# Fitting a minibinder to a surface of rings and charges

How do you cover a protein surface that is oily in one place and charged right beside it? Exposed aromatic rings favor nonpolar company, while lysines and glutamates give up their water reluctantly unless a polar partner takes its place. That was the problem posed by our target, a dinitrogenase iron-molybdenum cofactor biosynthesis domain-containing protein from Desulfurococcus.

The target sequence: MRYVLFTMRDGRISGFKLASEVVLYNIEENKPEKSIRNTGIETLEELIEEYDTWLLFTREISGEDKELVEEMGVKVVVTSLETIDEVIGEFFTG

The starting minibinder, 87 residues long: QSLEEQFKEAVARDLEEAAPYVTIGAMPTMLKVIYDFYGNMLERKYLADASEEEKEEFRKRVEEIFEELEELVKELKEEKEAEEAAQ

Here is the predicted structure of the unmutated complex.
Amino acid sequence: MRYVLFTMRDGRISGFKLASEVVLYNIEENKPEKSIRNTGIETLEELIEEYDTWLLFTREISGEDKELVEEMGVKVVVTSLETIDEVIGEFFTG
Amino acid sequence: QSLEEQFKEAVARDLEEAAPYVTIGAMPTMLKVIYDFYGNMLERKYLADASEEEKEEFRKRVEEIFEELEELVKELKEEKEAEEAAQ
Repeated sequence: MRYVLFTMRDGRISGFKLASEVVLYNIEENKPEKSIRNTGIETLEELIEEYDTWLLFTREISGEDKELVEEMGVKVVVTSLETIDEVIGEFFTG
Repeated sequence: QSLEEQFKEAVARDLEEAAPYVTIGAMPTMLKVIYDFYGNMLERKYLADASEEEKEEFRKRVEEIFEELEELVKELKEEKEAEEAAQ
């Protein structure tokens, strides 16, 4: 339970399909770990396998895309919060 | 072990593992996220070939179990509040 993901566009948390970037955040060290601009499902799967990924935060997601993410073992949190800092401050005790 | 029992155990275990990392205010949201994840996963794993009627009955039972777990969430929230007050 060390990493969470954010789907991002223009510095704000975005819908899953609209993401231009995925940010991997280390909740144990309370810092961003990595950012990728290739948001394809295969790249996401490789990232999830390499890192101990717990949750994906997104603005919105289709049922089909949610199923794909859940099949990778990652729980999906839909949020109306705008920024990574807002989610981290609201969700995690670190 | 029944599918229902598997669901209850998975949710409870995951909530207990999550509790040290999650704020008290976010625990209800976390319960909902975990409940949805395991409900969906068990349906896909064990009910893939079931009728739509059977799948809907499982979803309704999962929702009833969620209501039963509300008391567990209340206990975890109170326990975490007590730990924070003691620091």

All the structures and outcomes I describe were computed predictions, and none was measured in an experiment.

In the starting model, the binder's first helix, the following loop and the beginning of its second helix covered the target's Met1, Trp54, Leu55 and Phe91. Further along, the second helix crossed the target's Lys75 and reached a charged stretch around Lys66 and Glu70. In each round, a script made one substitution in the best design so far, which I call the parent sequence.

## Round 1: Tyr38→Leu

The Tyr38→Leu variant was predicted to bind the target about as well as the parent sequence. Tyr38, on the binder's second helix, only grazed the target's Lys75, and leucine made no lasting contact. In this background the ring apparently had little to lose, and the parent sequence stood.

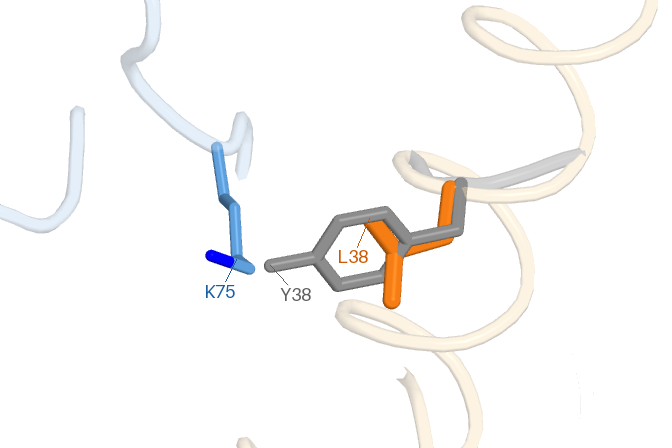
Tyr38→Leu is shown beside the target's Lys75, with the old side chain in gray, the new one in orange and the target residue in blue. Each close-up shows one of several predicted models, with close polar atoms joined by dashes; the description keeps to bonds found in a majority of the models.

## Round 2: Met30→Tyr

For Met30→Tyr, the predicted effect on binding was favorable. Methionine, on the second helix, had rested against the target's Trp54 and Leu55. Tyrosine kept both contacts, reached Phe91 as well, and formed a hydrogen bond to Trp54. A broad ring with a polar tip plausibly suited this patch, since tryptophan offers both a nonpolar face and an NH group.

Other contacts shifted too. The binder's Val22, Val33 and Tyr38 gained packing against the target's Phe91, Val76 and Lys75, respectively. The binder's Asp36 was no longer close to the like charge of target Glu70, while its Arg44 lost contact with Glu67 and a salt bridge to Glu70. Tyr30 was carried forward into the new parent sequence.

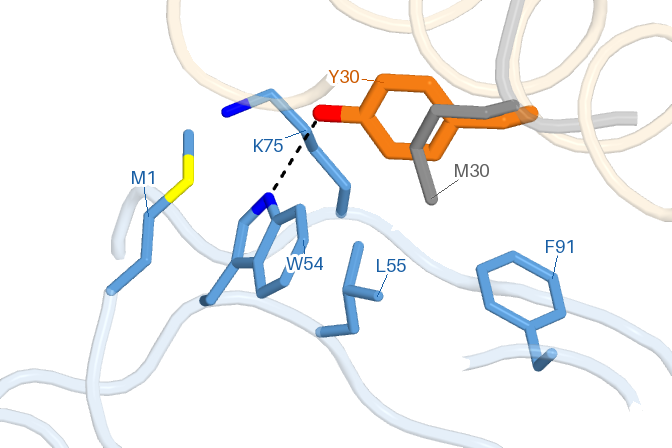
Met30→Tyr is shown among the target's Met1, Trp54, Leu55, Lys75 and Phe91.

## Round 3: Arg44→His

Carrying Arg44→His, the binder was expected to attach with about equal firmness. In the new parent sequence, this second-helix arginine lay against the target's Glu71 and formed a salt bridge with it. Histidine merely brushed the target's Glu67. Salt bridges compete with hydration, which may explain why this one seemed dispensable. Arginine stayed.

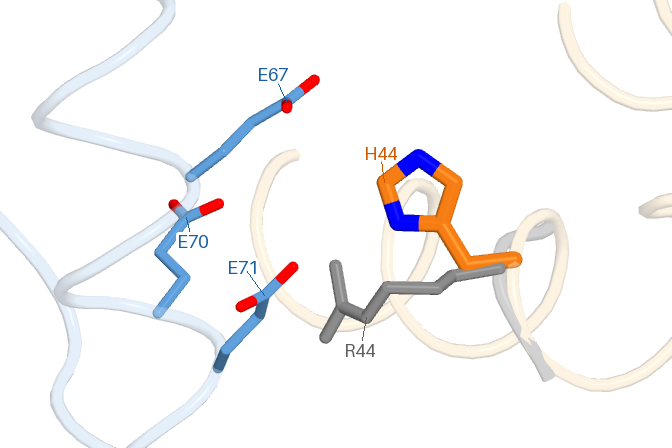
Arg44→His is shown with the target's Glu67, Glu70 and Glu71.

## Round 4: Phe37→Tyr

With Phe37→Tyr, the computed affinity stayed about where it was. From the second helix, phenylalanine lay across the target's Glu70, Gly73, Val74 and Lys75. Tyrosine kept all of these but Val74, and its hydroxyl found no hydrogen-bond partner on the target. The ring common to both residues probably did the useful work, and the substitution was not kept.

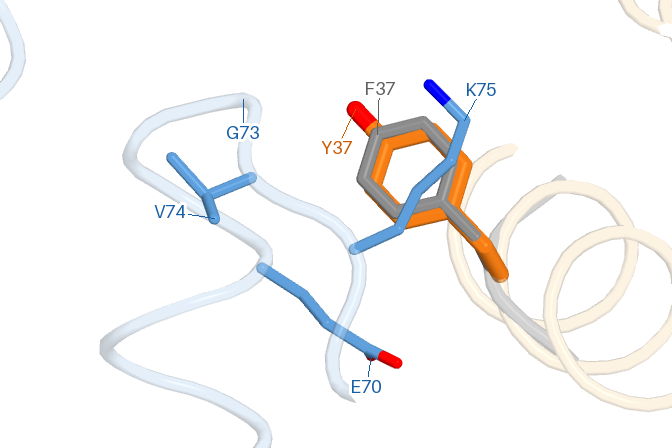
Phe37→Tyr is shown against the target's Glu70, Gly73, Val74 and Lys75.

## Round 5: Tyr30→Val

The bottom line on Tyr30→Val was poorer predicted binding. Valine still touched the target's Trp54 and Phe91, but it gave up the hydrogen bond to Trp54 and the contact with Leu55. Nearby, the binder's Tyr21 left Trp54 for the target's Ile27 and Glu28, and its Val22 and Val33 lost their contacts with Phe91 and Val76. A new hydrogen bond from binder Asp14 to Trp54 evidently did not compensate.

My reading is that nonpolar character alone was insufficient at position 30. Valine was short, methionine was longer but made no hydrogen bond, and tyrosine supplied both reach and a polar tip. Tyr30 remained.

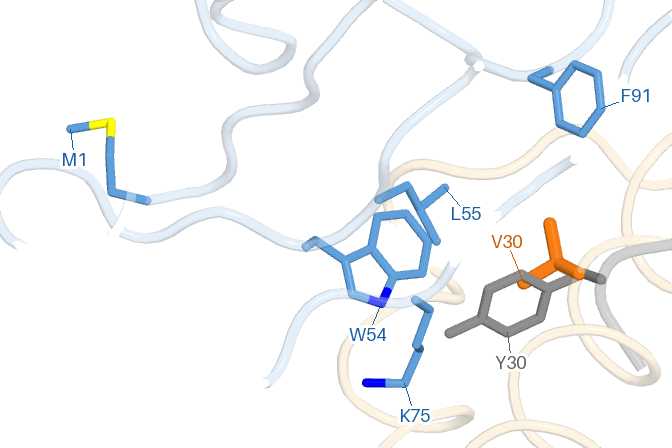
Tyr30→Val is shown among the target's Met1, Trp54, Leu55, Lys75 and Phe91.

## Round 6: Arg44→Asn

The Arg44→Asn variant, as modelled, bound about as tightly as the parent sequence. The short, neutral asparagine lost both the packing and the salt bridge with the target's Glu71 and found nothing stable in their place. Together with the histidine result, this suggested that the interface did not depend on a positive charge here. The parent sequence was retained.

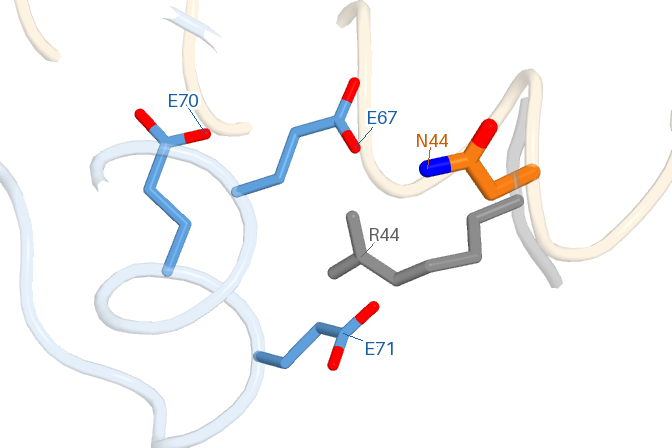
Arg44→Asn is shown near the target's Glu67, Glu70 and Glu71.

## Round 7: Glu17→Asn

The Glu17→Asn variant was expected to bind about as well as the parent sequence. Glutamate, on the first helix, had leaned against the target's Met1, whereas asparagine had no regular partner. The binder's Val33 also lost its packing with target Lys75 and Val76. These contacts apparently mattered little, and Glu17 stayed.

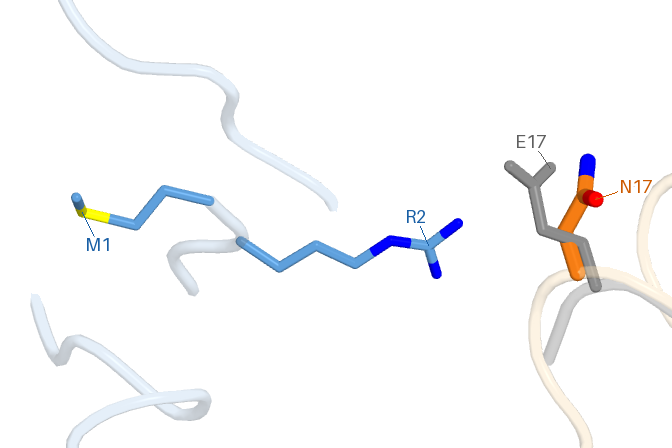
Glu17→Asn is shown beside the target's Met1 and Arg2.

## Round 8: Glu16→Arg

For Glu16→Arg, the computed effect on binding was favorable. Yet neither side chain at this first-helix position made a persistent contact with the target. Elsewhere, the binder's Asp36 came close to target Glu70 again, and its Val33 lost touch with Val76, neither an obvious benefit.

So the contacts did not explain this result. Replacing a negative charge with a positive one might have eased long-range repulsion between two acidic proteins, but that is conjecture. Arg16 joined Tyr30 in the parent sequence.

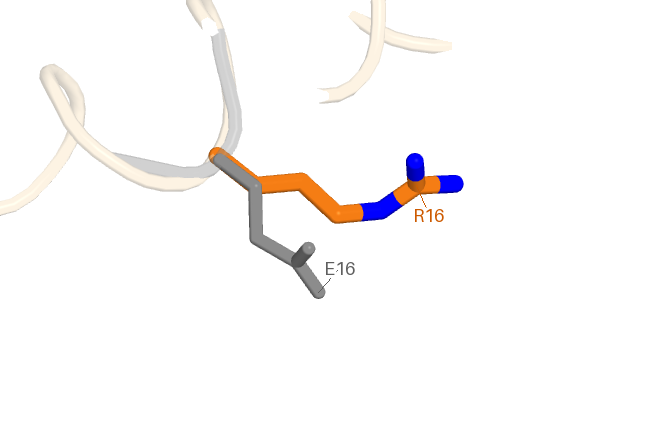
Glu16→Arg is shown with no target residue close enough to be drawn.

## Round 9: Asp14→His

Carrying Asp14→His, the binder was predicted to attach far less firmly. Aspartate, on the first helix, had formed a salt bridge with the target's Lys75. With histidine, the binder could not be placed reliably on the target, so I cannot describe its new contacts.

Why might this salt bridge matter when the one from Arg44 did not? Lys75 was flanked by binder side chains, including Ile34 and Phe37, and a lysine partly screened from water has more need of a countercharge. Histidine, bulkier and usually neutral, would not provide one, although this single substitution could not separate charge from shape. Asp14 stayed.

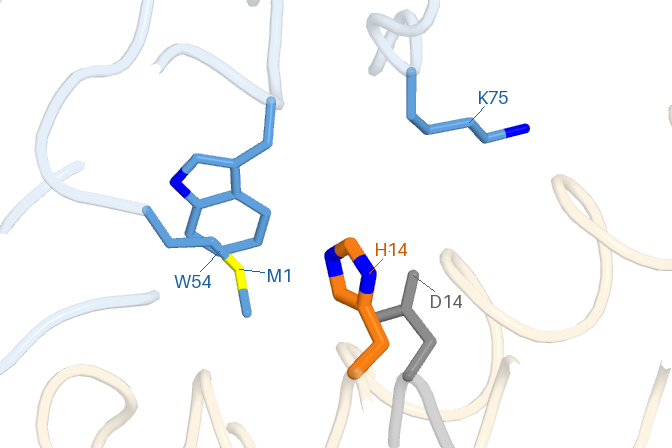
Asp14→His is shown with the target's Met1, Trp54 and Lys75.

## Round 10: Phe37→Trp

With Phe37→Trp, the modelled affinity held roughly steady. Tryptophan preserved the packing against the target's Glu70, Gly73 and Lys75, and traded packing against Val74 for a hydrogen bond to its backbone. The binder's Arg44 gained a salt bridge to Glu70 and stopped resting against Glu71. All three aromatic residues thus seemed to serve equally, and the added hydrogen bond brought no net gain. Phe37 was retained.

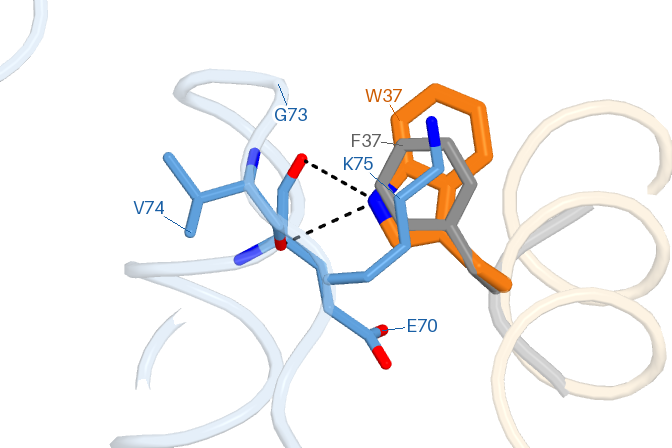
Phe37→Trp is shown against the target's Glu70, Gly73, Val74 and Lys75.

## Round 11: Glu63→Ala

The verdict on Glu63→Ala was that predicted binding was essentially unaffected. This position lay on the binder's third helix, where neither residue engaged the target. Alanine suits helices well, so it probably disturbed little. The parent sequence stood.

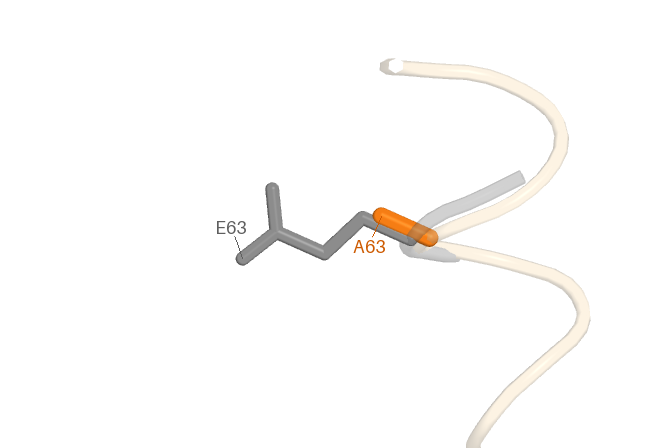
Glu63→Ala is shown with no target residue within drawing range.

## Round 12: Lys32→Asp

The Lys32→Asp variant, by prediction, bound about as tightly as the parent sequence. Although position 32 belonged to the second helix, neither lysine nor aspartate held a contact with the target, which may be why reversing the charge was tolerated. The binder's Arg44 picked up a salt bridge to target Glu70, again without evident benefit. Lys32 stayed.

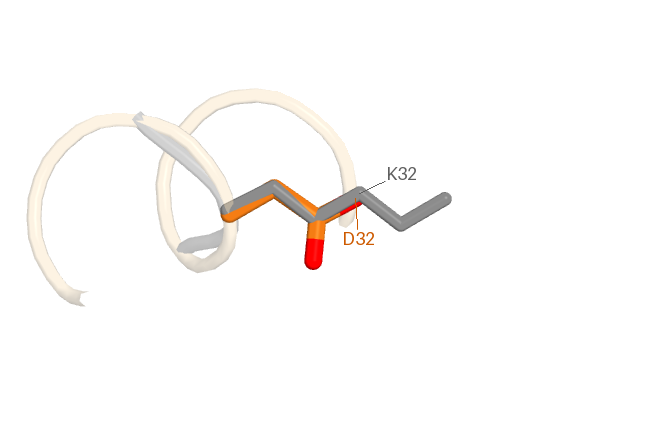
Lys32→Asp is shown without target residues, none being near enough to draw.

## Round 13: Glu81→Ala

The Glu81→Ala variant was expected to bind much as the parent sequence did. Late in the third helix, neither side chain had a stable partner on the target. As at position 63, simply removing a negative charge did not help, a reason for caution about any account of Arg16 based on net charge alone. The substitution was dropped.

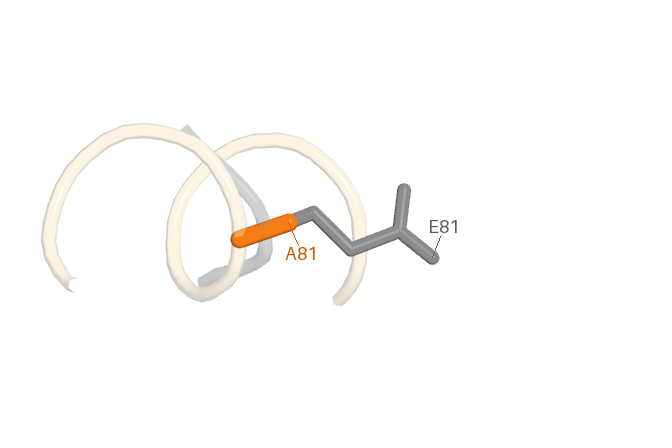
Glu81→Ala is shown with no target residue nearby.

## Round 14: Glu84→Leu

For Glu84→Leu, the prediction was no appreciable effect on binding. Near the binder's C-terminus, glutamate made no sustained contact with the target, and neither did leucine. The added nonpolar surface presumably had nothing on the target to bury itself against. Glu84 remained.

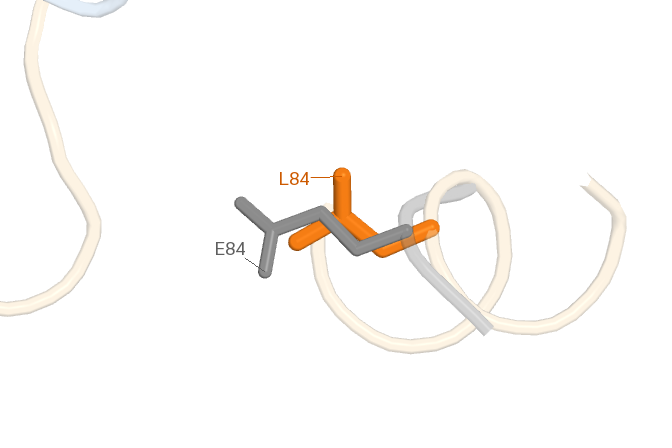
Glu84→Leu is shown with the target too distant to be drawn.

## Round 15: Glu54→Ala

Carrying Glu54→Ala, the binder was computed to attach about as firmly as before. The binder's position 54, on its third helix, had no consistent contact with the target before or after the change. The result matched the other substitutions on that helix, and the parent sequence was unchanged.

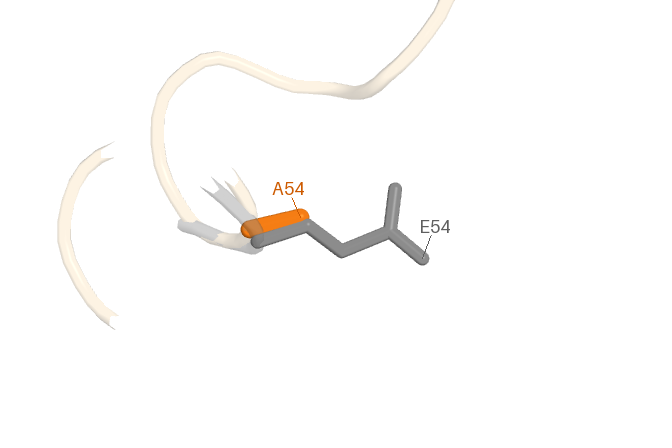
The binder's Glu54→Ala is shown with no target residue close enough to include.

## Round 16: Thr23→Ser

With Thr23→Ser, the predicted affinity stayed about level. Threonine, in the loop between the first two helices, formed a hydrogen bond to the backbone of target Glu90, paired its own backbone with that of Phe91, and nestled against Phe91, Phe92 and Thr93.

Serine kept those hydrogen bonds and added one to the Phe91 backbone, but retained packing only with Phe92. Either threonine's methyl group contributed little, or the new bond offset its loss. Thr23 stayed.

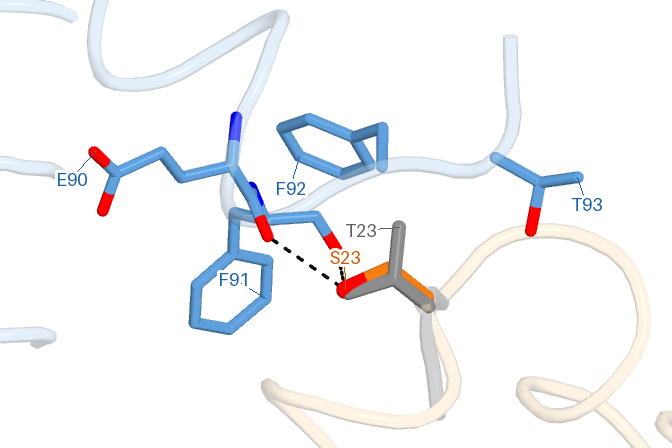
Thr23→Ser is shown alongside the target's Glu90, Phe91, Phe92 and Thr93.

## The resulting design: Glu16→Arg/Met30→Tyr

The best design overall carried Glu16→Arg/Met30→Tyr. It was predicted to bind far better than the starting design, and its interface was modelled with confidence.

Its sequence: QSLEEQFKEAVARDLREAAPYVTIGAMPTYLKVIYDFYGNMLERKYLADASEEEKEEFRKRVEEIFEELEELVKELKEEKEAEEAAQ

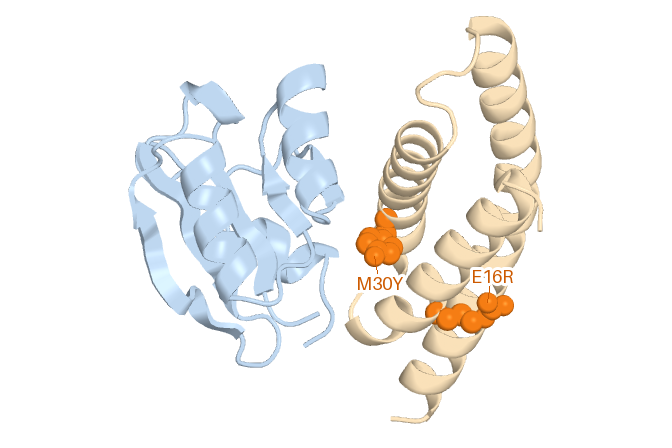
The whole complex is shown with the target in pale blue, the binder in pale orange and the side chains of Glu16→Arg/Met30→Tyr as orange spheres.

## What this target wants from a binder

First, the predictions favored thorough coverage of the target's Trp54, Leu55 and Phe91. At binder position 30, tyrosine, an aromatic residue able to form a hydrogen bond, did better than methionine or valine. The binder's Ala18, Tyr21, Val22 and Ala26 completed that cover, though they were never varied. In the loop, either threonine or serine at position 23 supplied a small hydroxyl-bearing side chain for the target's backbone.

Second, they favored giving the target's Lys75 both a countercharge and close packing. Binder Asp14 supplied the charge, while Val33, Ile34 and an aromatic ring at position 37 lay alongside. Tyr38 also formed a hydrogen bond to Lys75 in the final model, so its early tolerance of leucine might no longer hold.

Finally, they preferred arginine to glutamate at binder position 16, for reasons the contacts left open, and were indifferent to the substitutions tried at positions 17, 32 and 44 and along the third helix. What they argued against was shrinking position 30 to a small nonpolar residue and, above all, giving up the aspartate that faced the target's Lys75.